Interviewer: The target is a non-heme iron oxygenase ferredoxin subunit from Nitrososphaerota: MGKIFAGSASDFPEGSINQVTLDGRDIAIVNINGKYYAVDDTCTHAGASLAEGKIDGDNLVCGWHGAEFDCTTGKLAKFPAPIRDLTPYTIHEEDGNIYVEVL

The starting design is a 64-residue minibinder: NNHRRKPKFTKKELKKIFEKYAKKMDKEDREKFKAAYEYYIENHGDYKFQDDDEFVDYLKSYYQ

Co-folded model of the target and the binder:
């Protein structure tokens, strides 16, 4: 229902993927060109942390088997097997701080 | 621990391993195995498997 403080904007520099744990959920905070996105940090294939992977365009690339997810929507973008999409979360940027709406 | 280890198999050798094992699979398994192989070759590149079984198991882990 409400938003949860994730950190200062300076904790999430451009081009970074950072894991935070909010209300018991591991969430990846992604900064692309100064805009922030939040999705589940756990890859739906084998459970790897997506924050330990990399960014390619708007996609998160899992470090284990290379599954790619669109970080703006959470949808699976590229993988040779059917795996679930990530859950995306709404980001609020306020007074230099980052907040995440957790359902 | 193995960051200085050279790949044991060339790309050609991995293809031969793929073909060898794919022949033994039924149609459904072969299609999944092929999709995993093609994705791996296109998007991965370290080729640091120790033997056939390690590579085959890795490919199967895409869909099992």

Where do they meet?

Designer: Every structure and outcome here is a computed view of the interface, not a measurement. The target site comprises His45 and the stretches Gly63 to Glu68 and Lys78 to Ala81, mostly in loops. The binder approaches with Tyr39 and Asn43 from helix 2, and Tyr58, Ser61 and Tyr62 from helix 3.

Interviewer: Each round alters the incumbent, the best binder so far. True or false: changing tyrosine 47 to lysine would outperform the starting design.

Designer: False, the two are predicted to tie. Position 47 lies in a binder loop, where neither side chain keeps a lasting contact with the target. Tyrosine stays.

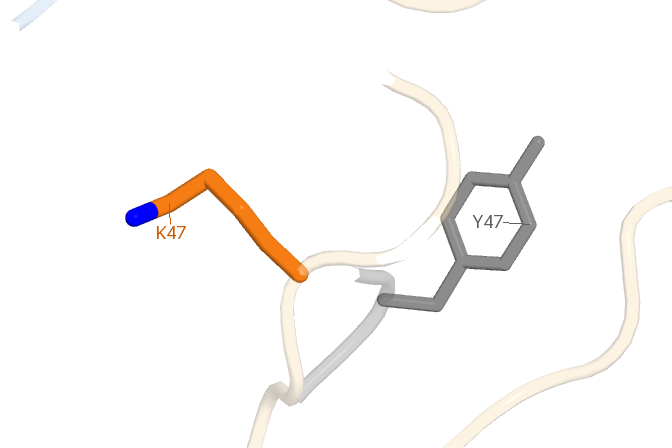
Tyrosine 47 to lysine, with the old side chain gray and the new one orange; target residues, blue in close-ups, are too distant to appear here. Each close-up shows one of several predicted models, with close polar atoms joined by dashes; a bond that most other predictions lack is treated as absent in the text.

Interviewer: Do alanine 35 to leucine, alanine 36 to glycine and tyrosine 39 to leucine together raise affinity?

Designer: No, predicted affinity falls, and they are dropped. In helix 2, both alanines graze target Pro80, while Tyr39 hydrogen-bonds to the backbone of target Gly66 and Lys78 and rests against those residues, Phe79 and Pro80. The variant cannot be placed reliably. Losing the ring may matter, and glycine may loosen the helix, but the effects cannot be separated.

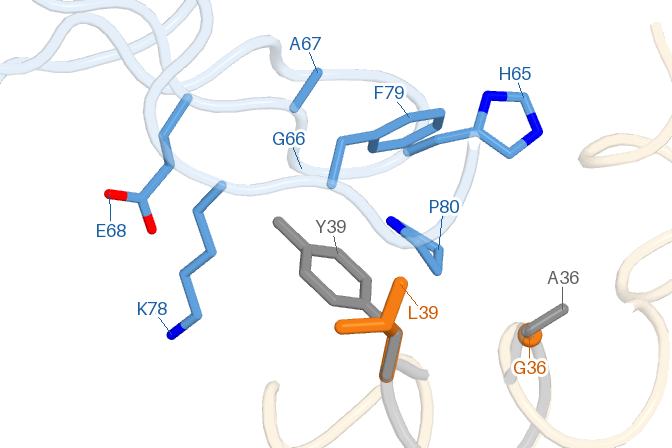
Tyrosine 39 to leucine and alanine 36 to glycine, overlaid on the earlier pose near target Gly66, Lys78, Phe79 and Pro80.

Interviewer: Claim: the tyrosine 62 to histidine variant and the incumbent bind about equally. True or false?

Designer: False; the variant is predicted to bind worse. Tyr62 lies against target His65, Phe79 and Pro80, and its backbone hydrogen-bonds to target His45. With histidine, no dependable binding arrangement emerges. The smaller, more polar ring probably covers that patch poorly, and tyrosine stays.

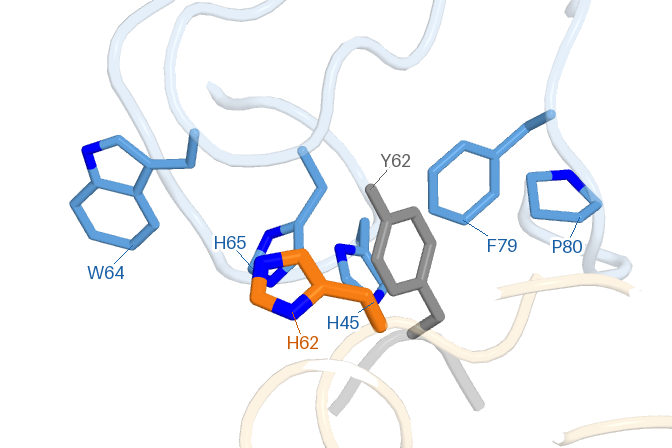
Tyrosine 62 to histidine, overlaid on the earlier pose near target His45, His65, Phe79 and Pro80.

Interviewer: True or false: tyrosine 39 to phenylalanine, lysine 48 to glutamate and aspartate 53 to glutamate would together outperform the incumbent.

Designer: False, the prediction is a tie, so the incumbent stands. Phenylalanine preserves the ring's packing but lacks the hydroxyl that bonds to the target backbone. Binder positions 48, in the loop, and 53, in helix 3, have no regular partner before or after. In this combination, packing seems sufficient.

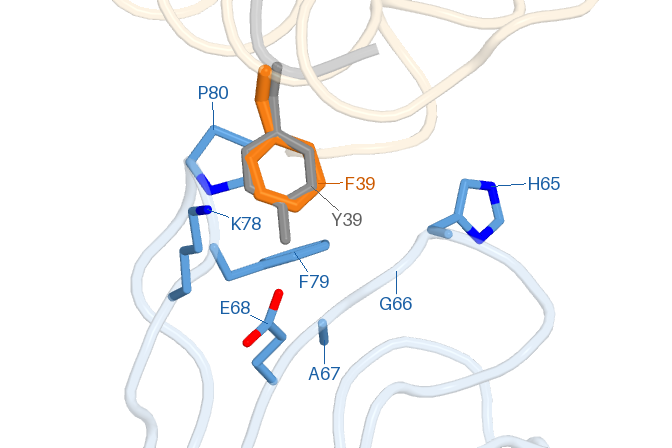
Tyrosine 39 to phenylalanine, beside target Gly66, Lys78, Phe79 and Pro80.

Interviewer: Is histidine 44 to valine a gain-of-affinity replacement?

Designer: Yes, predicted affinity improves greatly, and this becomes the incumbent. His44, in helix 2, has no stable target contact, whereas valine brushes target His65 and Gly66. A compact nonpolar group may fit better there, though such light contact does not explain so large a gain.

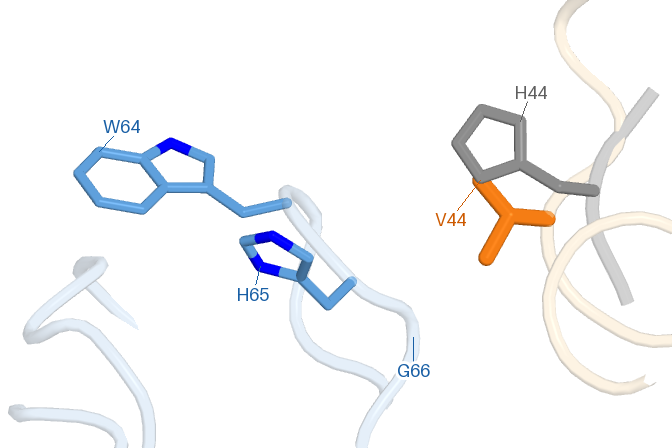
Histidine 44 to valine, beside target Trp64, His65 and Gly66.

Interviewer: Claim: glutamate 19 to aspartate, lysine 20 to arginine and tyrosine 39 to phenylalanine together leave binding about equal.

Designer: False; modelled binding is worse, and none is kept. The two helix 1 positions remain out of steady contact. Phe39 again keeps the packing and loses the hydrogen bonds, while binder Tyr47 gains a bond to the backbone of target Trp64. Since phenylalanine also appears in a tied variant, the missing hydroxyl cannot simply take the blame.

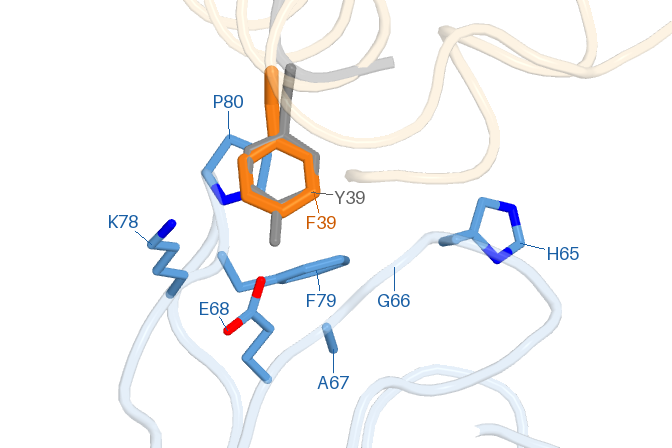
Tyrosine 39 to phenylalanine, with target Gly66, Lys78, Phe79 and Pro80.

Interviewer: True or false: the tyrosine 58 to leucine variant would outperform the incumbent.

Designer: False, it is expected to underperform by a wide margin. From helix 3, Tyr58 hydrogen-bonds to the backbone of target Trp64 and leans on target His65. Leucine loses the bond and only skims that histidine. Tyrosine stays, its reach and hydroxyl apparently suited to this loop.

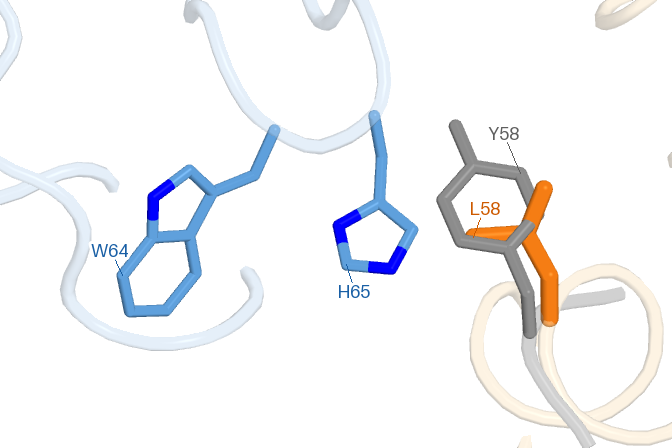
Tyrosine 58 to leucine, beside target Trp64 and His65.

Interviewer: Does asparagine 43 to tryptophan increase affinity?

Designer: No, it reduces computed affinity and is set aside. On helix 2, a hydrogen bond to target Lys78 gives way to packing against it. Binder Tyr47 also gains bonds to the backbone of target Gly63 and Trp64, and contact with the latter, yet the design still loses. The target lysine may prefer a small polar partner.

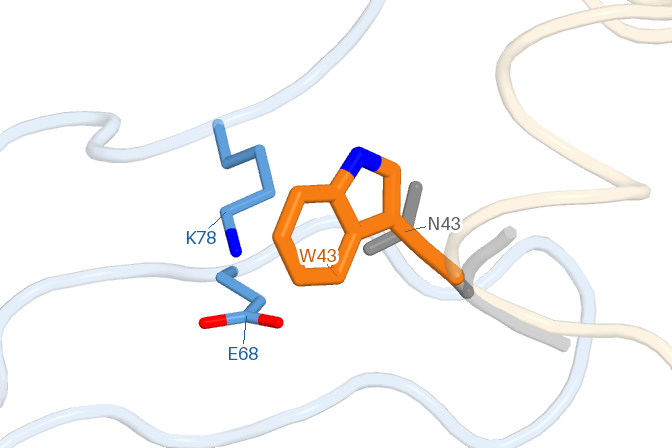
Asparagine 43 to tryptophan, beside target Glu68 and Lys78.

Interviewer: Claim: tyrosine 47 to lysine, made on the present incumbent, leaves binding about equal.

Designer: False; the variant is predicted to bind better and becomes the incumbent. Where tyrosine has no lasting contact, lysine hydrogen-bonds to the backbone of target Gly63 and lies along target Trp64. Its amine suits a backbone carbonyl, and its carbon chain suits an aromatic surface. The same replacement ties in round one, where the only difference is histidine at 44, so Val44 seems to let this loop residue engage.

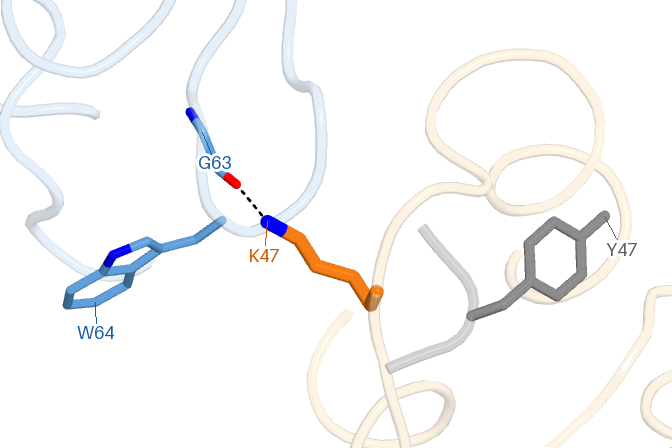
Tyrosine 47 to lysine, beside target Gly63 and Trp64.

Interviewer: True or false: tyrosine 62 to histidine would outperform this incumbent.

Designer: False, it falls far behind in predicted binding. Tyr62 now adds a hydrogen bond to the backbone of target His65 to its earlier contacts, while the histidine variant again has no trustworthy placement. The gains elsewhere apparently cannot compensate, so tyrosine remains.

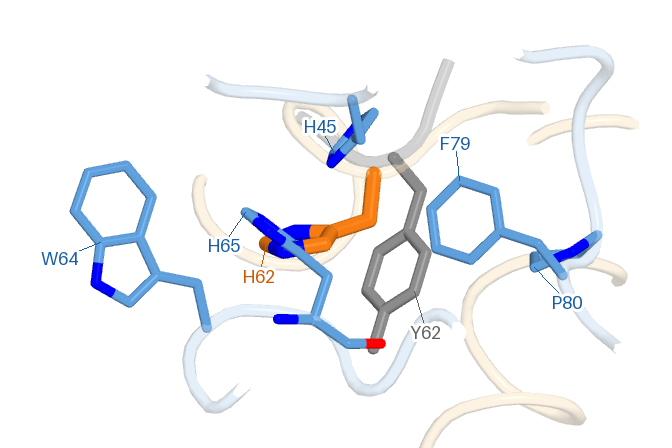
Tyrosine 62 to histidine, superimposed on the earlier pose with target His45, His65, Phe79 and Pro80.

Interviewer: Is lysine 47 to alanine a gain-of-affinity replacement?

Designer: No, predicted affinity drops sharply. A methyl group cannot reproduce lysine's bond to target Gly63 or its reach along target Trp64, and the binder's position becomes uncertain. This suggests that the lysine, which stays, contributes something beyond merely removing tyrosine's bulk.

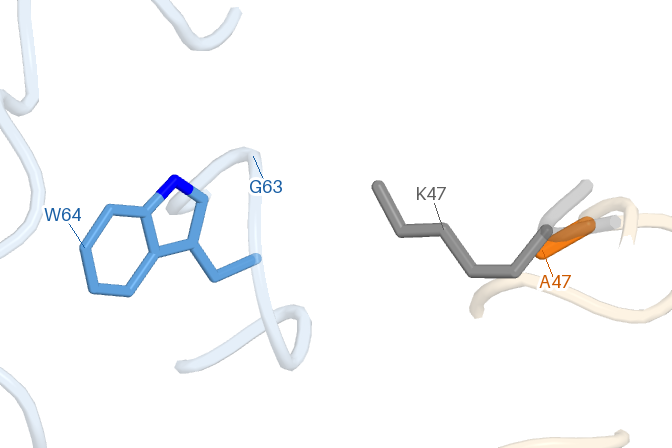
Lysine 47 to alanine, overlaid on the earlier pose near target Gly63 and Trp64.

Interviewer: Claim: the alanine 35 to isoleucine variant and the incumbent bind about equally.

Designer: True, about equally in the prediction. Either side chain makes only glancing contact with target Pro80. This helix 2 position seems to sit at the rim, with room for extra bulk but no reward for it. Alanine is retained.

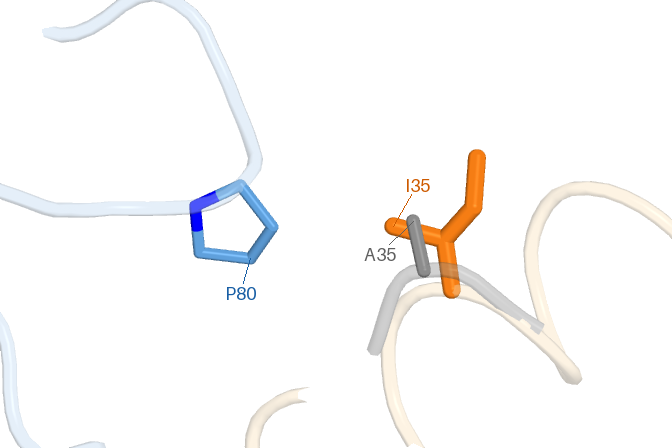
Alanine 35 to isoleucine, beside target Pro80.

Interviewer: True or false: aspartate 26 to proline, tyrosine 40 to phenylalanine and glycine 45 to proline would together outperform the incumbent.

Designer: False, they are predicted to underperform and are discarded. Neither the loop positions, 26 and 45, nor position 40 in helix 2 holds the target before or after. However, binder Lys47 loses its contacts with target Gly63 and Trp64. Proline restricts the backbone, so Pro45 might redirect the lysine's loop, although no variant tests it alone.

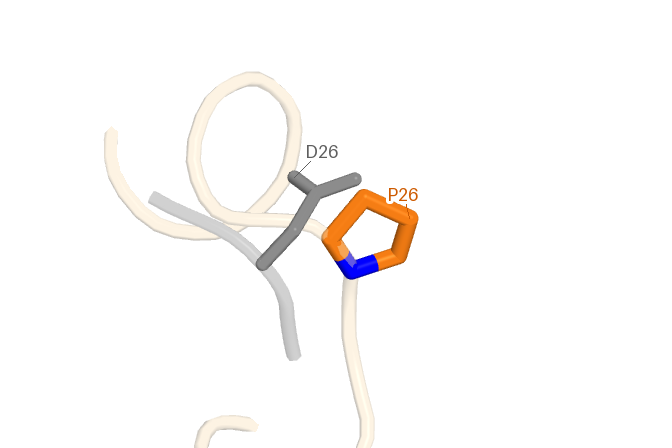
Aspartate 26 to proline, with no target residue near enough to draw.

Interviewer: Does tyrosine 62 to glutamine raise affinity?

Designer: No, computed affinity is much lower, so tyrosine stays. Glutamine can form hydrogen bonds but has no ring to set against target His65, Phe79 and Pro80, and the variant finds no convincing fit. Polar groups alone seem insufficient here.

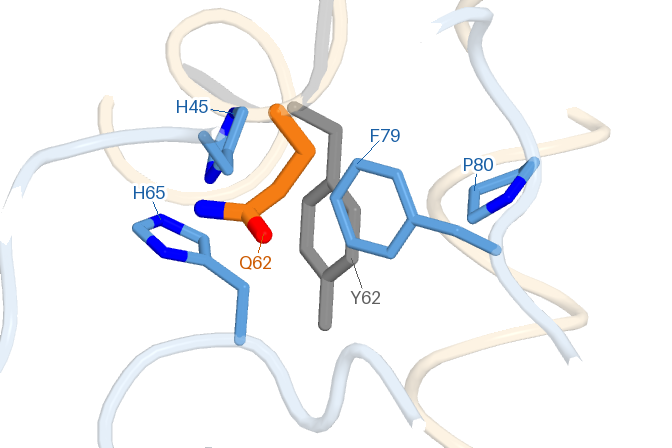
Tyrosine 62 to glutamine, overlaid on the earlier pose near target His45, His65, Phe79 and Pro80.

Interviewer: Claim: the serine 61 to arginine variant binds about as well as the incumbent.

Designer: False; its predicted binding is far worse. Ser61, in helix 3, hydrogen-bonds to target His65 through its side chain and to target His45 through its backbone. With arginine, the docking is unreliable. A long, charged side chain may not fit beside those histidines, and serine is kept.

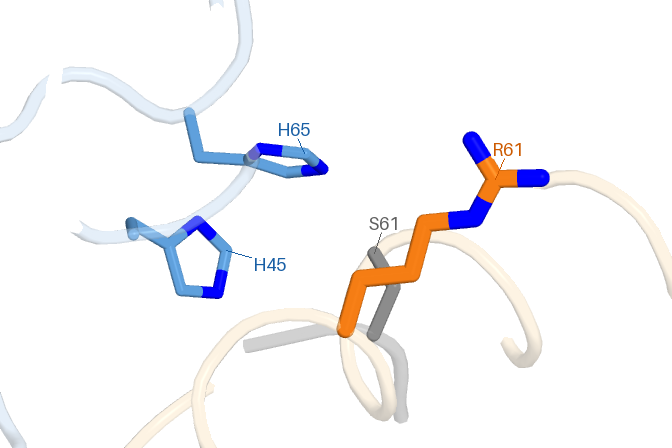
Serine 61 to arginine, beside target His45 and His65.

Interviewer: True or false: the valine 44 to tyrosine variant would outperform the incumbent.

Designer: False, it is predicted to underperform badly, so valine remains. Tyrosine makes fuller contact with target His65 and Gly66 and bonds to the backbone of target Gly63, but binder Lys47 loses both its partners. The ring may take space the lysine needs. That would also fit lysine's failure to engage when histidine occupies position 44.

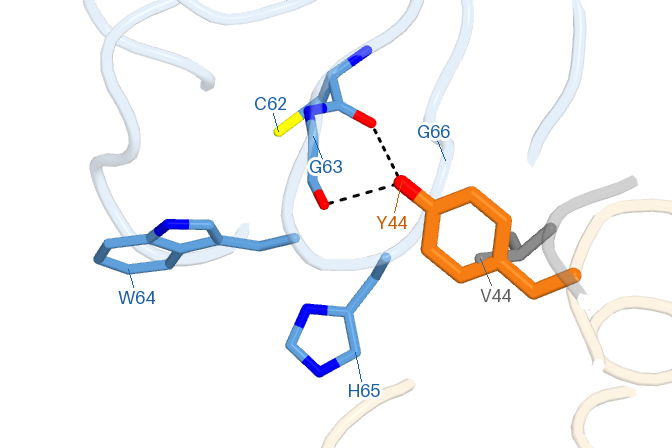
Valine 44 to tyrosine, beside target Gly63, Trp64, His65 and Gly66.

Interviewer: Is tyrosine 62 to lysine a gain-of-affinity replacement?

Designer: No, it greatly reduces modelled affinity and is dropped. The variant has no well-defined position on the target. A flexible, charged chain is probably a poor substitute for the broad ring against target His65, Phe79 and Pro80, consistent with the histidine and glutamine results.

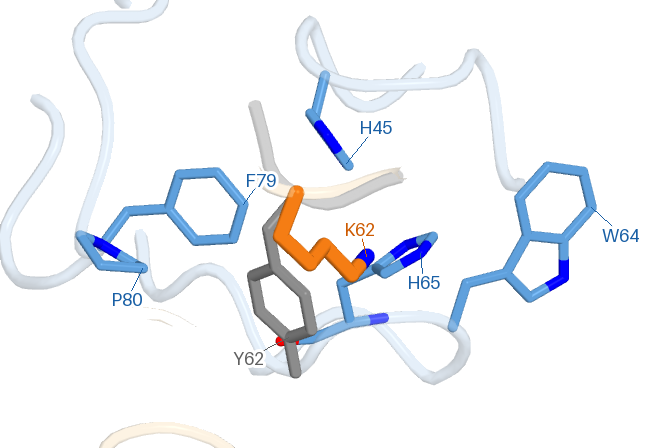
Tyrosine 62 to lysine, overlaid on the earlier pose near target His45, His65, Phe79 and Pro80.

Interviewer: Claim: aspartate 29 to glutamate, glutamine 50 to alanine and tyrosine 63 to phenylalanine together leave binding about equal.

Designer: False; the variant is predicted to bind better, and all three are kept. Binder positions 29, in helix 2, and 50, in the loop, make no persistent target contact in either form. Nor does Tyr63 in helix 3, but phenylalanine there settles against target Pro80 and Ala81. Matching a nonpolar ring to that nonpolar patch is plausibly helpful, though its share of the gain is not isolated.

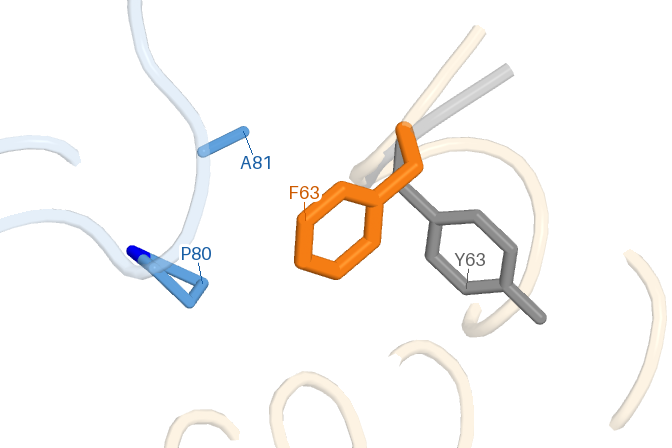
Tyrosine 63 to phenylalanine, beside target Pro80 and Ala81.

Interviewer: Which design is best overall?

Designer: The one carrying Glu29, Val44, Lys47, Ala50 and Phe63, predicted to bind far better than the start and with a confidently modelled interface: NNHRRKPKFTKKELKKIFEKYAKKMDKEEREKFKAAYEYYIENVGDKKFADDDEFVDYLKSYFQ

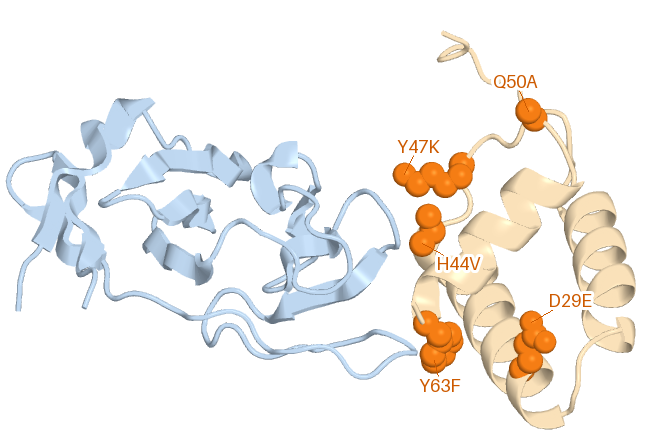
The whole final complex, with the target pale blue, the binder pale orange and side chains that differ from the start as orange spheres.

Interviewer: What does this target want from a binder?

Designer: The predictions favor aromatic rings against target His65, Phe79 and Pro80, combined with hydrogen bonds to the target's exposed backbone. On the binder's helix 3, that means tyrosines at 58 and 62, with a small polar serine at 61. Phe63 extends the packing to target Ala81, though its support comes from a combined change.

On helix 2, they favor a ring at 39, with tyrosine the safer choice, and asparagine at 43 to meet target Lys78. Binder positions 44 and 47 appear to work as a pair: a compact valine alongside a long lysine that reaches target Gly63 and Trp64.

They argue against histidine, glutamine or lysine at binder position 62, leucine at 58, alanine at 47, and bulky replacements at 43, 44 or 61. Proline near Lys47 also deserves caution, as does any new contact that comes at the expense of that lysine's hold on the target.